Q: The target is a PARCEL domain-containing protein from Mycoplasmatota: MFETWVIIQDQIYNVDQTECLQIGYFLDKKANKVQIIEFLPTTKKVPNVLPKEITSLSFAFQGNKNEFIDGIQYWDTSNITDMNHMFYWCFDFNQDISMWNTSNVTNMQSMFSWTSSFNQDISKWDVSNVLNMKNMFYTADKFNQDLSNWNVLKVKREFQNIGFVNPNWKSEHQPKFNKVIS

The starting minibinder has 65 residues: QAELRAKYINKVHKLKEEYDKKEDKLPKGTSKEIVKNNEKIKELRDEFMEKVAEIMKEYRKELNS

The predicted pose of the binder on its target:
């Protein structure tokens, strides 16, 4: 068998699969990134401490069925560079994650795509290093926070379409991609 | 308007339920199984999004008529 990844730490759950007891992570050899093992959709609780080796939270909570995931509010995300699809398909998710350090994140593609309930104030996130916001708010139907002060200068033109957004989200409150510094 | 958007969003939610069932059939008892599933899950999610794009294209046509 030929594999492009190596398990570094196994993910361990409680019996009914609602509590992750040990965060799992693996080396993605192609991306040369240490990535979290995706949590089960039933996960309500995770360890408070995010292993410092992890740099990618790609798909971490995809399809999660819960409004809150106890423990993620304590995570030190300062080493994270990739949050793409992190809450993709999380229809009920609406937890305050405004305290997360996003300053090293470069990829937020589809992070809140299909989050039908999410409307937390993330306007204070430092997104100045983000290169990709494609579909970040695709059908995020309740999201309407004022993100007009986000520094989106590094977001590449081909990745500026944040999706089919909430029709009640005023355009003046959306990220300002048209501010070009020549 | 609001009713039209809700009609098409409901179609997408039903389609997502179908794809959730397909993903639930994948073995996920071990860390290796979960990571091995990444390519299959990506394939399923790409297929889902292609169908969603078709639904949202129909929505835009009806919205503009």
């Amino acid at each position: 068998m030929f594999e492009t990844w190596v398990i570094i730490q196994d993910q361990i759950y409680n019996v009914d699969q609602t509590e992750c007891l040990q965060i799992g992570y693996f080396l993605d050899k192609k991306a040369n990134k240490v990535q979290i093992i995706e949590f089960l959709p039933t996960t309500k609780k995770v360890p408070n401490v995010l292993p410092k080796e992890i740099t990618s939270l790609s798909f971490a909570f995809q399809g999660n069925k819960n409004e809150f995931i106890d423990g993620i509010q304590y995570w030190d995300t300062s080493n994270i560079t990739d949050m793409n699809h992190m809450f993709y398909w999380c229809f009920d998710f609406n937890q305050d994650i405004s305290m997360w350090n996003t300053s090293n994140v470069t990829n937020m593609q589809s992070m809140f795509s299909w989050t039908s309930s999410f409307n937390q104030d993330i306007s204070k996130w430092d997104v100045s290093n983000v290169l990709n916001m494609k579909n970040m708010f695709y059908t995020a139907d309740k999201f309407n926070q004022d993100l007009s002060n986000w520094n989106v200068l590094k977001v590449k033109r081909e990745f500026q379409n944040i999706g089919f957004v909430n029709p009640n989200w005023k355009s003046e409150h959306q990220p300002k991609f048209n501010k070009v510094i020549s | 308007q609001a009713e039209l958007r809700a009609k098409y969003i409901n179609k997408v939610h039903k389609l997502k339920e179908e794809y959730d069932k397909k993903e639930d059939k994948l073995p996920k008892g071990t860390s290796k199984e979960i990571v091995k599933n990444n390519e299959k899950i990506k394939e399923l999610r790409d297929e889902f999004m292609e169908k969603v794009a078709e639904i949202m294209k129909e929505y835009r046509k009806e919205l503009n008529s």

Where do they meet?

A: The binder lays two helices across target strands bearing W5, I7, F26 and I37, and loops rich in aromatics, including Y88, W89, W114 and F164. The target's acidic D10, E38 and D141 also line the site. All structures and binding outcomes described here are computed, not measured.

Q: The first edit is M49E, in helix 2, where the methionine rests against the target's Y88. What happens?

A: It is expected to enhance affinity, and this design becomes the current lead. The glutamate hydrogen-bonds to the target's H85 and Y88, although binder K28 loses contact with target L40. The polar groups on those rings probably suit a hydrogen-bond acceptor better than a greasy chain.

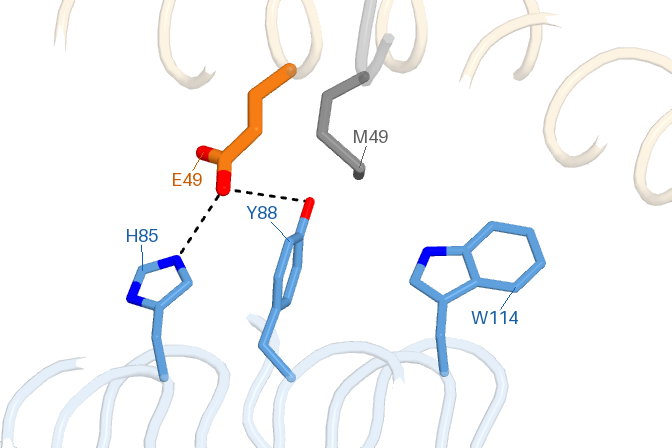
M49E beside target H85, Y88 and W114, with the old side chain gray, the new one orange and target residues blue. Each close-up shows one of several predicted models, with close polar atoms joined by dashes; the description keeps to bonds found in a majority of the models.

Q: What about E49D, which shortens the side chain bonded to target H85 and Y88?

A: Predicted affinity is essentially unchanged, so the current lead keeps E49. Aspartate bonds only to the target's Y88, which seems to suffice in this setting.

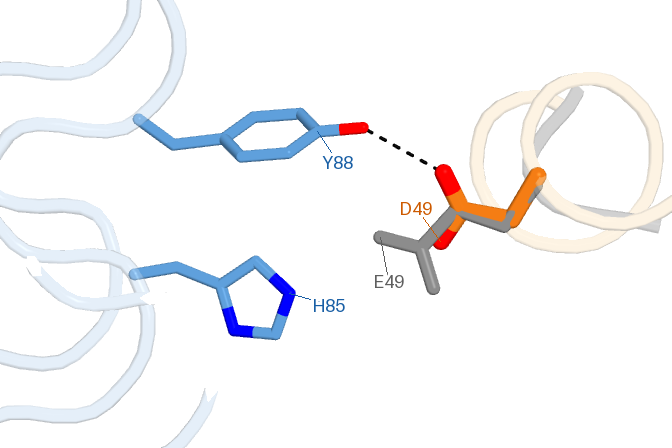
E49D beside the target's H85 and Y88.

Q: Binder R45, in helix 2, forms a salt bridge with target E38, lies against F59 and Q62, and hydrogen-bonds to Q62. How does R45S fare?

A: It is a predicted loss. Serine only grazes the target's H85 and Y88, and presumably lacks both the reach and the charge to replace arginine.

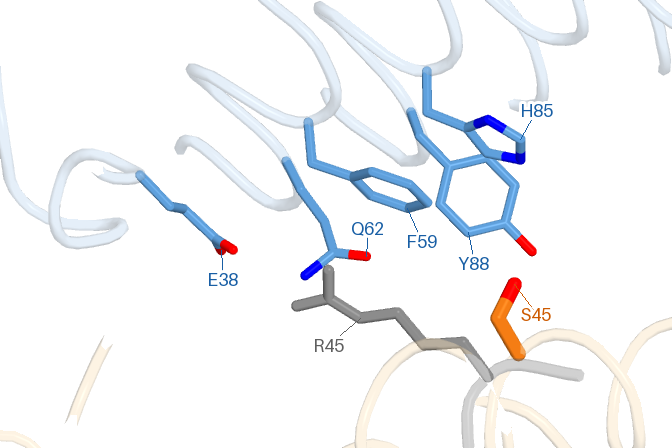
R45S with target E38, F59, Q62, H85 and Y88.

Q: The next design pairs V12Y in helix 1 with F48K in helix 2. Both old residues touch target W89, and the valine also meets W114. What is the result?

A: A large predicted loss. The binder cannot be placed on the target with confidence, so no new contacts can be described. Tyrosine may crowd the tryptophans, or lysine may bring charge into a nonpolar patch, but the effects cannot be separated.

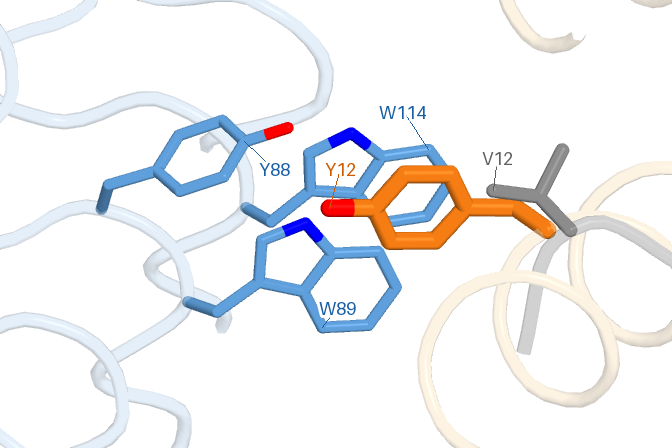
V12Y with target Y88, W89 and W114, the variant laid onto the earlier design's pose.

Q: Binder S31, early in helix 2, sits against target D10 and hydrogen-bonds to the backbone of Q11. What does S31R do?

A: It is expected to reduce affinity sharply. Arginine gives up both interactions and lies against target I7. Nearby contacts shift too: binder I34 moves from target I37 to W5, and binder V35 leaves target I7. The position probably needs a small side chain that can approach the backbone.

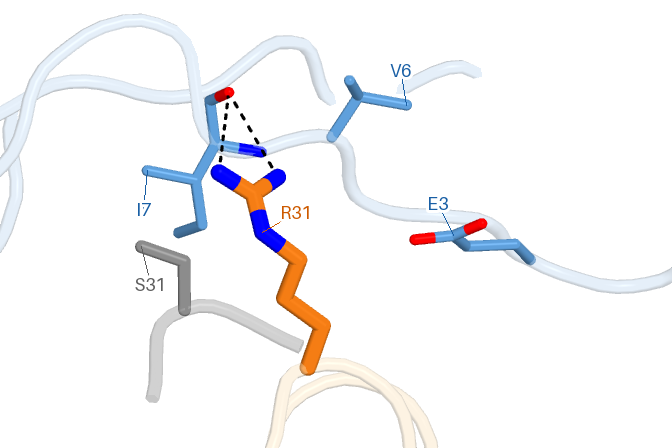
S31R with target E3, V6 and I7, the old binder laid onto the new pose.

Q: In the current lead, H13 on helix 1 touches the target's W89, F91 and W114. And H13I?

A: That brings a predicted gain, and the current lead now carries M49E and H13I. Isoleucine keeps the contacts with target W89 and W114 while dropping F91. A nonpolar side chain likely fits the tryptophan rings better than polar histidine does.

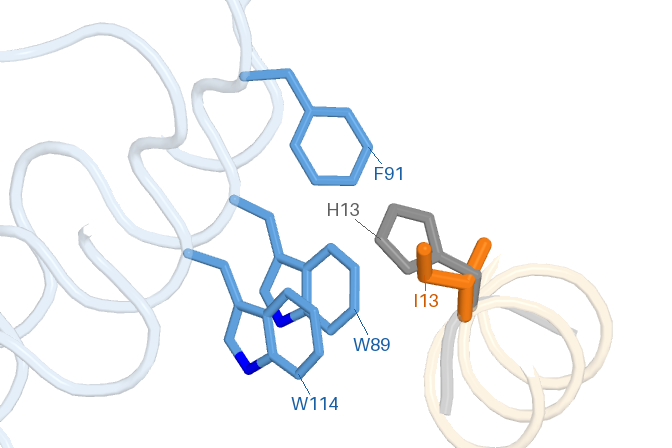
H13I beside the target's W89, F91 and W114.

Q: Binder K42, in helix 2, has no consistent partner on the target. What comes of K42L?

A: The edit is expected to reduce affinity. Leucine gains a contact with target F59, so the contacts do not explain the result. The lysine's charge may be useful near this acidic site.

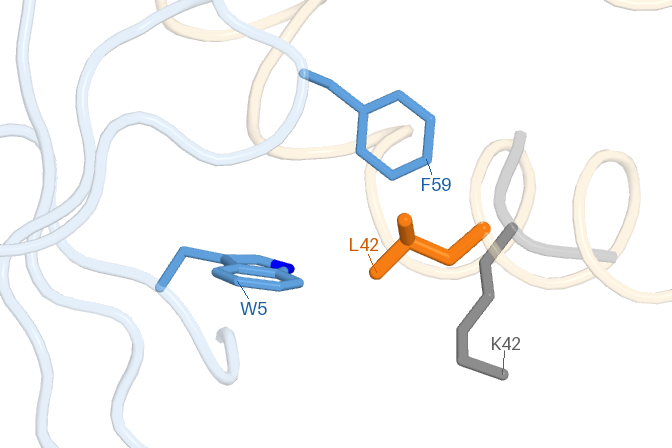
K42L with the target's W5 and F59.

Q: Binder I34, also in helix 2, leans on target I37. How does I34Y compare?

A: It gives a large predicted loss. Tyrosine touches target W5, I37 and E38 and hydrogen-bonds to E38. However, binder K32 and K36 lose target W5, and binder V35 loses target I37. Although other contacts form, the larger ring may unsettle its neighbors in this design.

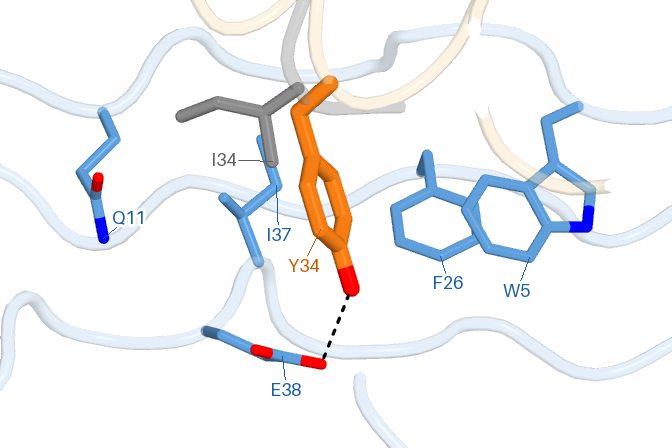
I34Y among target W5, Q11, F26, I37 and E38.

Q: On helix 1, K16 lies against the target's W89. What about K16N?

A: Affinity is expected to fall steeply. Asparagine still touches target W89, and contacts are even added elsewhere, leaving no clear explanation. One possibility is that a long, positively charged lysine suits the tryptophan ring better than a short amide.

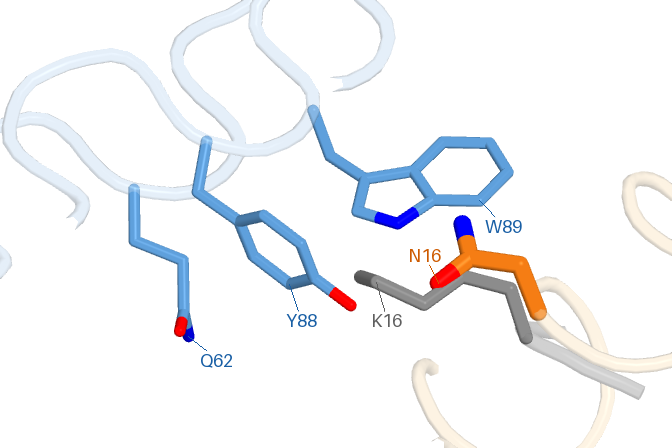
K16N beside target Q62, Y88 and W89.

Q: Suppose I13T and F48Y come together. The isoleucine contacts target W89 and W114, and the phenylalanine contacts W89.

A: The pair is expected to reduce affinity greatly. Threonine only brushes the tryptophans, while tyrosine stays against target W89. Weaker nonpolar packing at binder position 13 would agree with the H13I result, but the tyrosine's hydroxyl could also contribute.

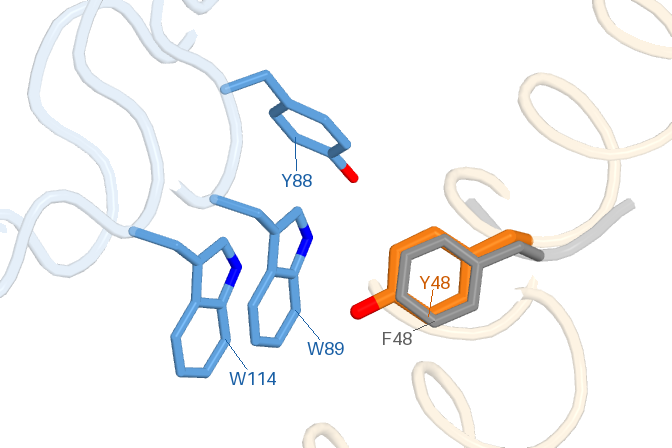
F48Y with the target's Y88, W89 and W114.

Q: Binder V52, in helix 2, only just reaches target Y138. What does V52I change?

A: It produces a predicted loss. Isoleucine skims target Y88, W114 and Y138 without settling against any of them. The extra bulk may fit poorly, though the contacts give no firm reason.

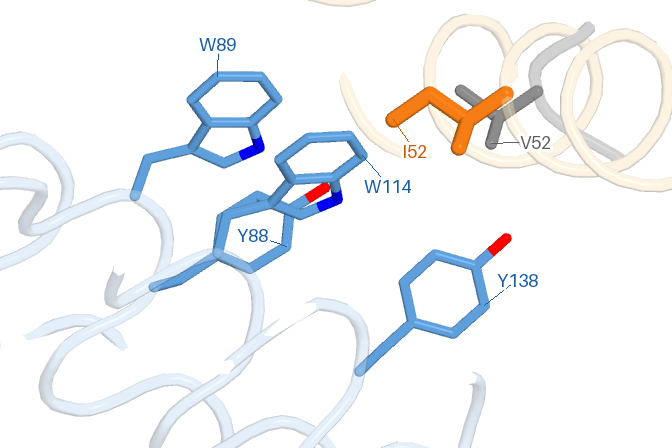
V52I among target Y88, W89, W114 and Y138.

Q: Another design combines E49Y and M56W on helix 2. In the current lead, the glutamate hydrogen-bonds to target Y88 and the methionine touches F164. How does it do?

A: The predicted loss is large. Tyrosine bonds to target H85 and Y88, and tryptophan bonds to target Y138 while touching F164, but binder I13 loses target W89. The bulkier rings may disturb how the helices sit, though neither edit can be blamed individually.

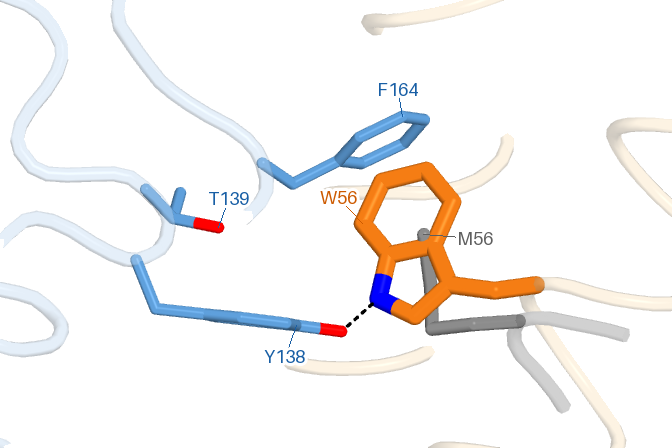
M56W beside the target's Y138, T139 and F164.

Q: Binder E39, in helix 2, makes only glancing contact with target K30. What follows from E39L?

A: It is expected to reduce affinity substantially. Leucine finds no stable partner, and the contacts say little about why that matters so much. Losing a longer-range attraction to target K30, or exposing a greasy side chain, might be responsible.

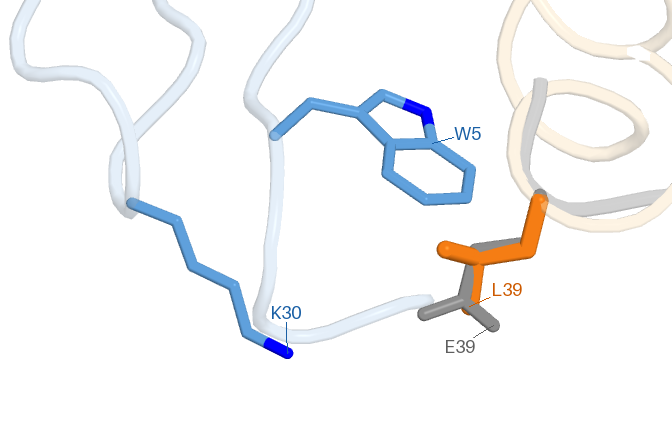
E39L with the target's W5 and K30.

Q: What about I34Y together with N38Y, a turn apart on helix 2? The isoleucine rests on target I37, and the asparagine scarcely reaches F26.

A: Together they are expected to enhance affinity, and both join M49E and H13I in the current lead. Binder Y34 touches target I37 and E38, hydrogen-bonding to the latter. Binder Y38 lies against target F26 and Q35 and hydrogen-bonds to Q35. The predicted gain comes despite like charges drawing close: binder E23 to target E38, and binder E39 to target D28.

Since I34Y alone is a large predicted loss, N38Y makes the difference in this background. It may help seat the other tyrosine, as binder V35 now keeps its contact with target I37. How N38Y would fare alone is unknown.

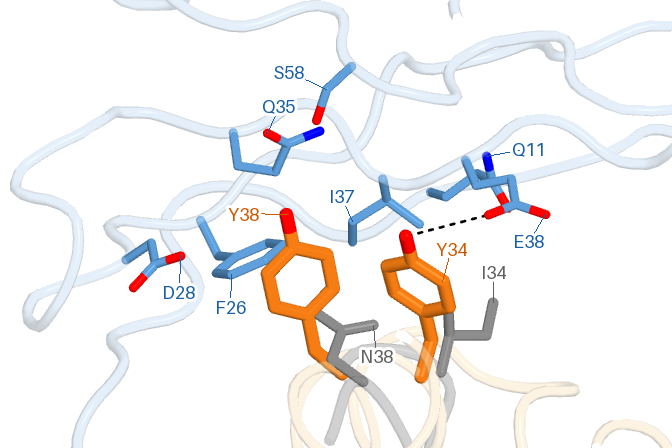
I34Y and N38Y with target residues including F26, Q35, I37 and E38.

Q: Binder E49 still hydrogen-bonds to target Y88. What is the effect of E49V?

A: A large predicted loss. Valine hardly reaches target Y88 and its side chain cannot hydrogen-bond, which supports the idea that this spot favors a polar partner.

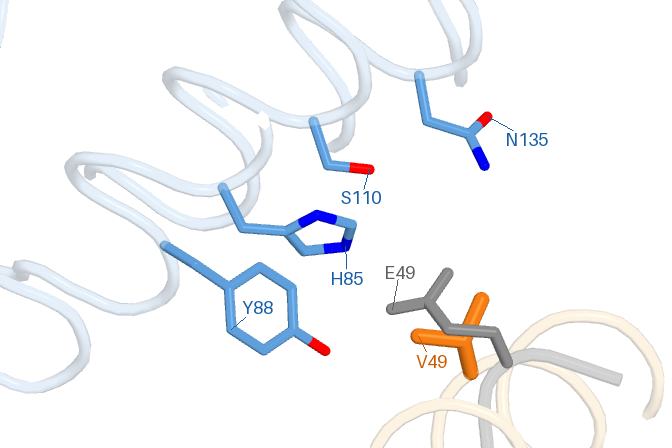
E49V with target H85, Y88, S110 and N135.

Q: And E49D, this time in the current lead with both tyrosines, where the glutamate bonds to target Y88?

A: Here it is expected to reduce affinity, so E49 stays. Aspartate bonds to target H85 instead of Y88. The same edit is neutral in the earlier design, where the Y88 bond survives, suggesting that this bond matters and that glutamate's length secures it more reliably.

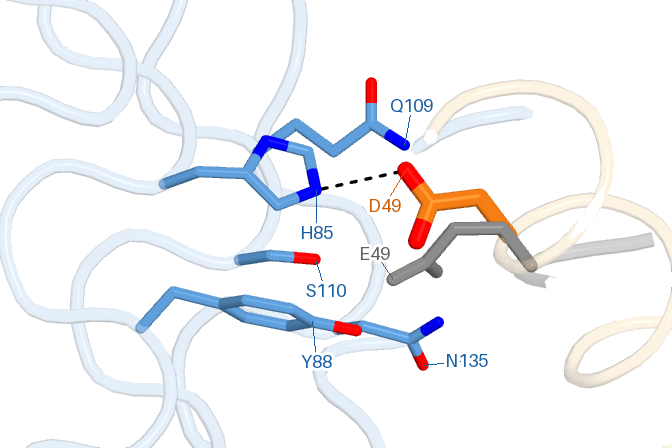
E49D with target H85, Y88, Q109, S110 and N135.

Q: Which design comes out best overall?

A: The one carrying H13I, I34Y, N38Y and M49E. It shows a large predicted gain over the start, and its interface is modelled with confidence.

Its sequence is: QAELRAKYINKVIKLKEEYDKKEDKLPKGTSKEYVKNYEKIKELRDEFEEKVAEIMKEYRKELNS

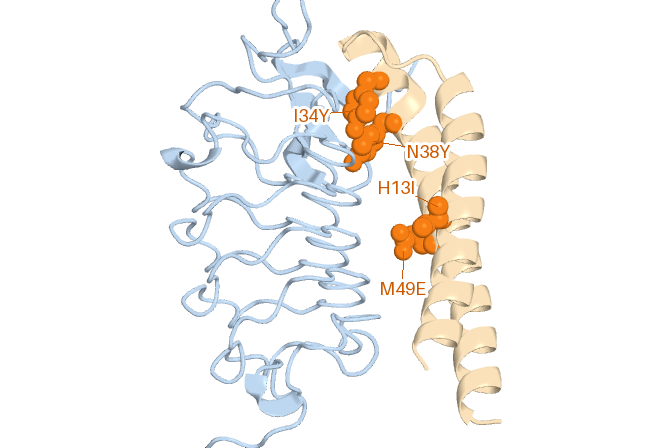
The whole final complex, with the target pale blue, the binder pale orange and side chains that differ from the start as orange spheres.

Q: What does this target want from a binder?

A: The predictions favor nonpolar side chains against the target's W89 and W114, supplied by binder I9, V12, I13 and F48, with the long K16 beside W89. Binder M56 and Y59 cover target F164. Over the target's strands, they favor binder V35 with paired tyrosines at 34 and 38, which combine packing with hydrogen bonds.

The favored polar contacts depend on reach. Binder R5 and R45 form salt bridges with target D141 and E38, respectively, the small binder S31 bonds to the backbone of target Q11, and binder E49 bonds to target Y88.

On the binder, the predictions disfavor shortening K16 or R45, arginine at 31, isoleucine at 52, a nonpolar residue at 49, and tyrosine at 34 without its partner at 38. They also disfavor leucine in place of E39 or K42, even though those charged residues make little direct contact.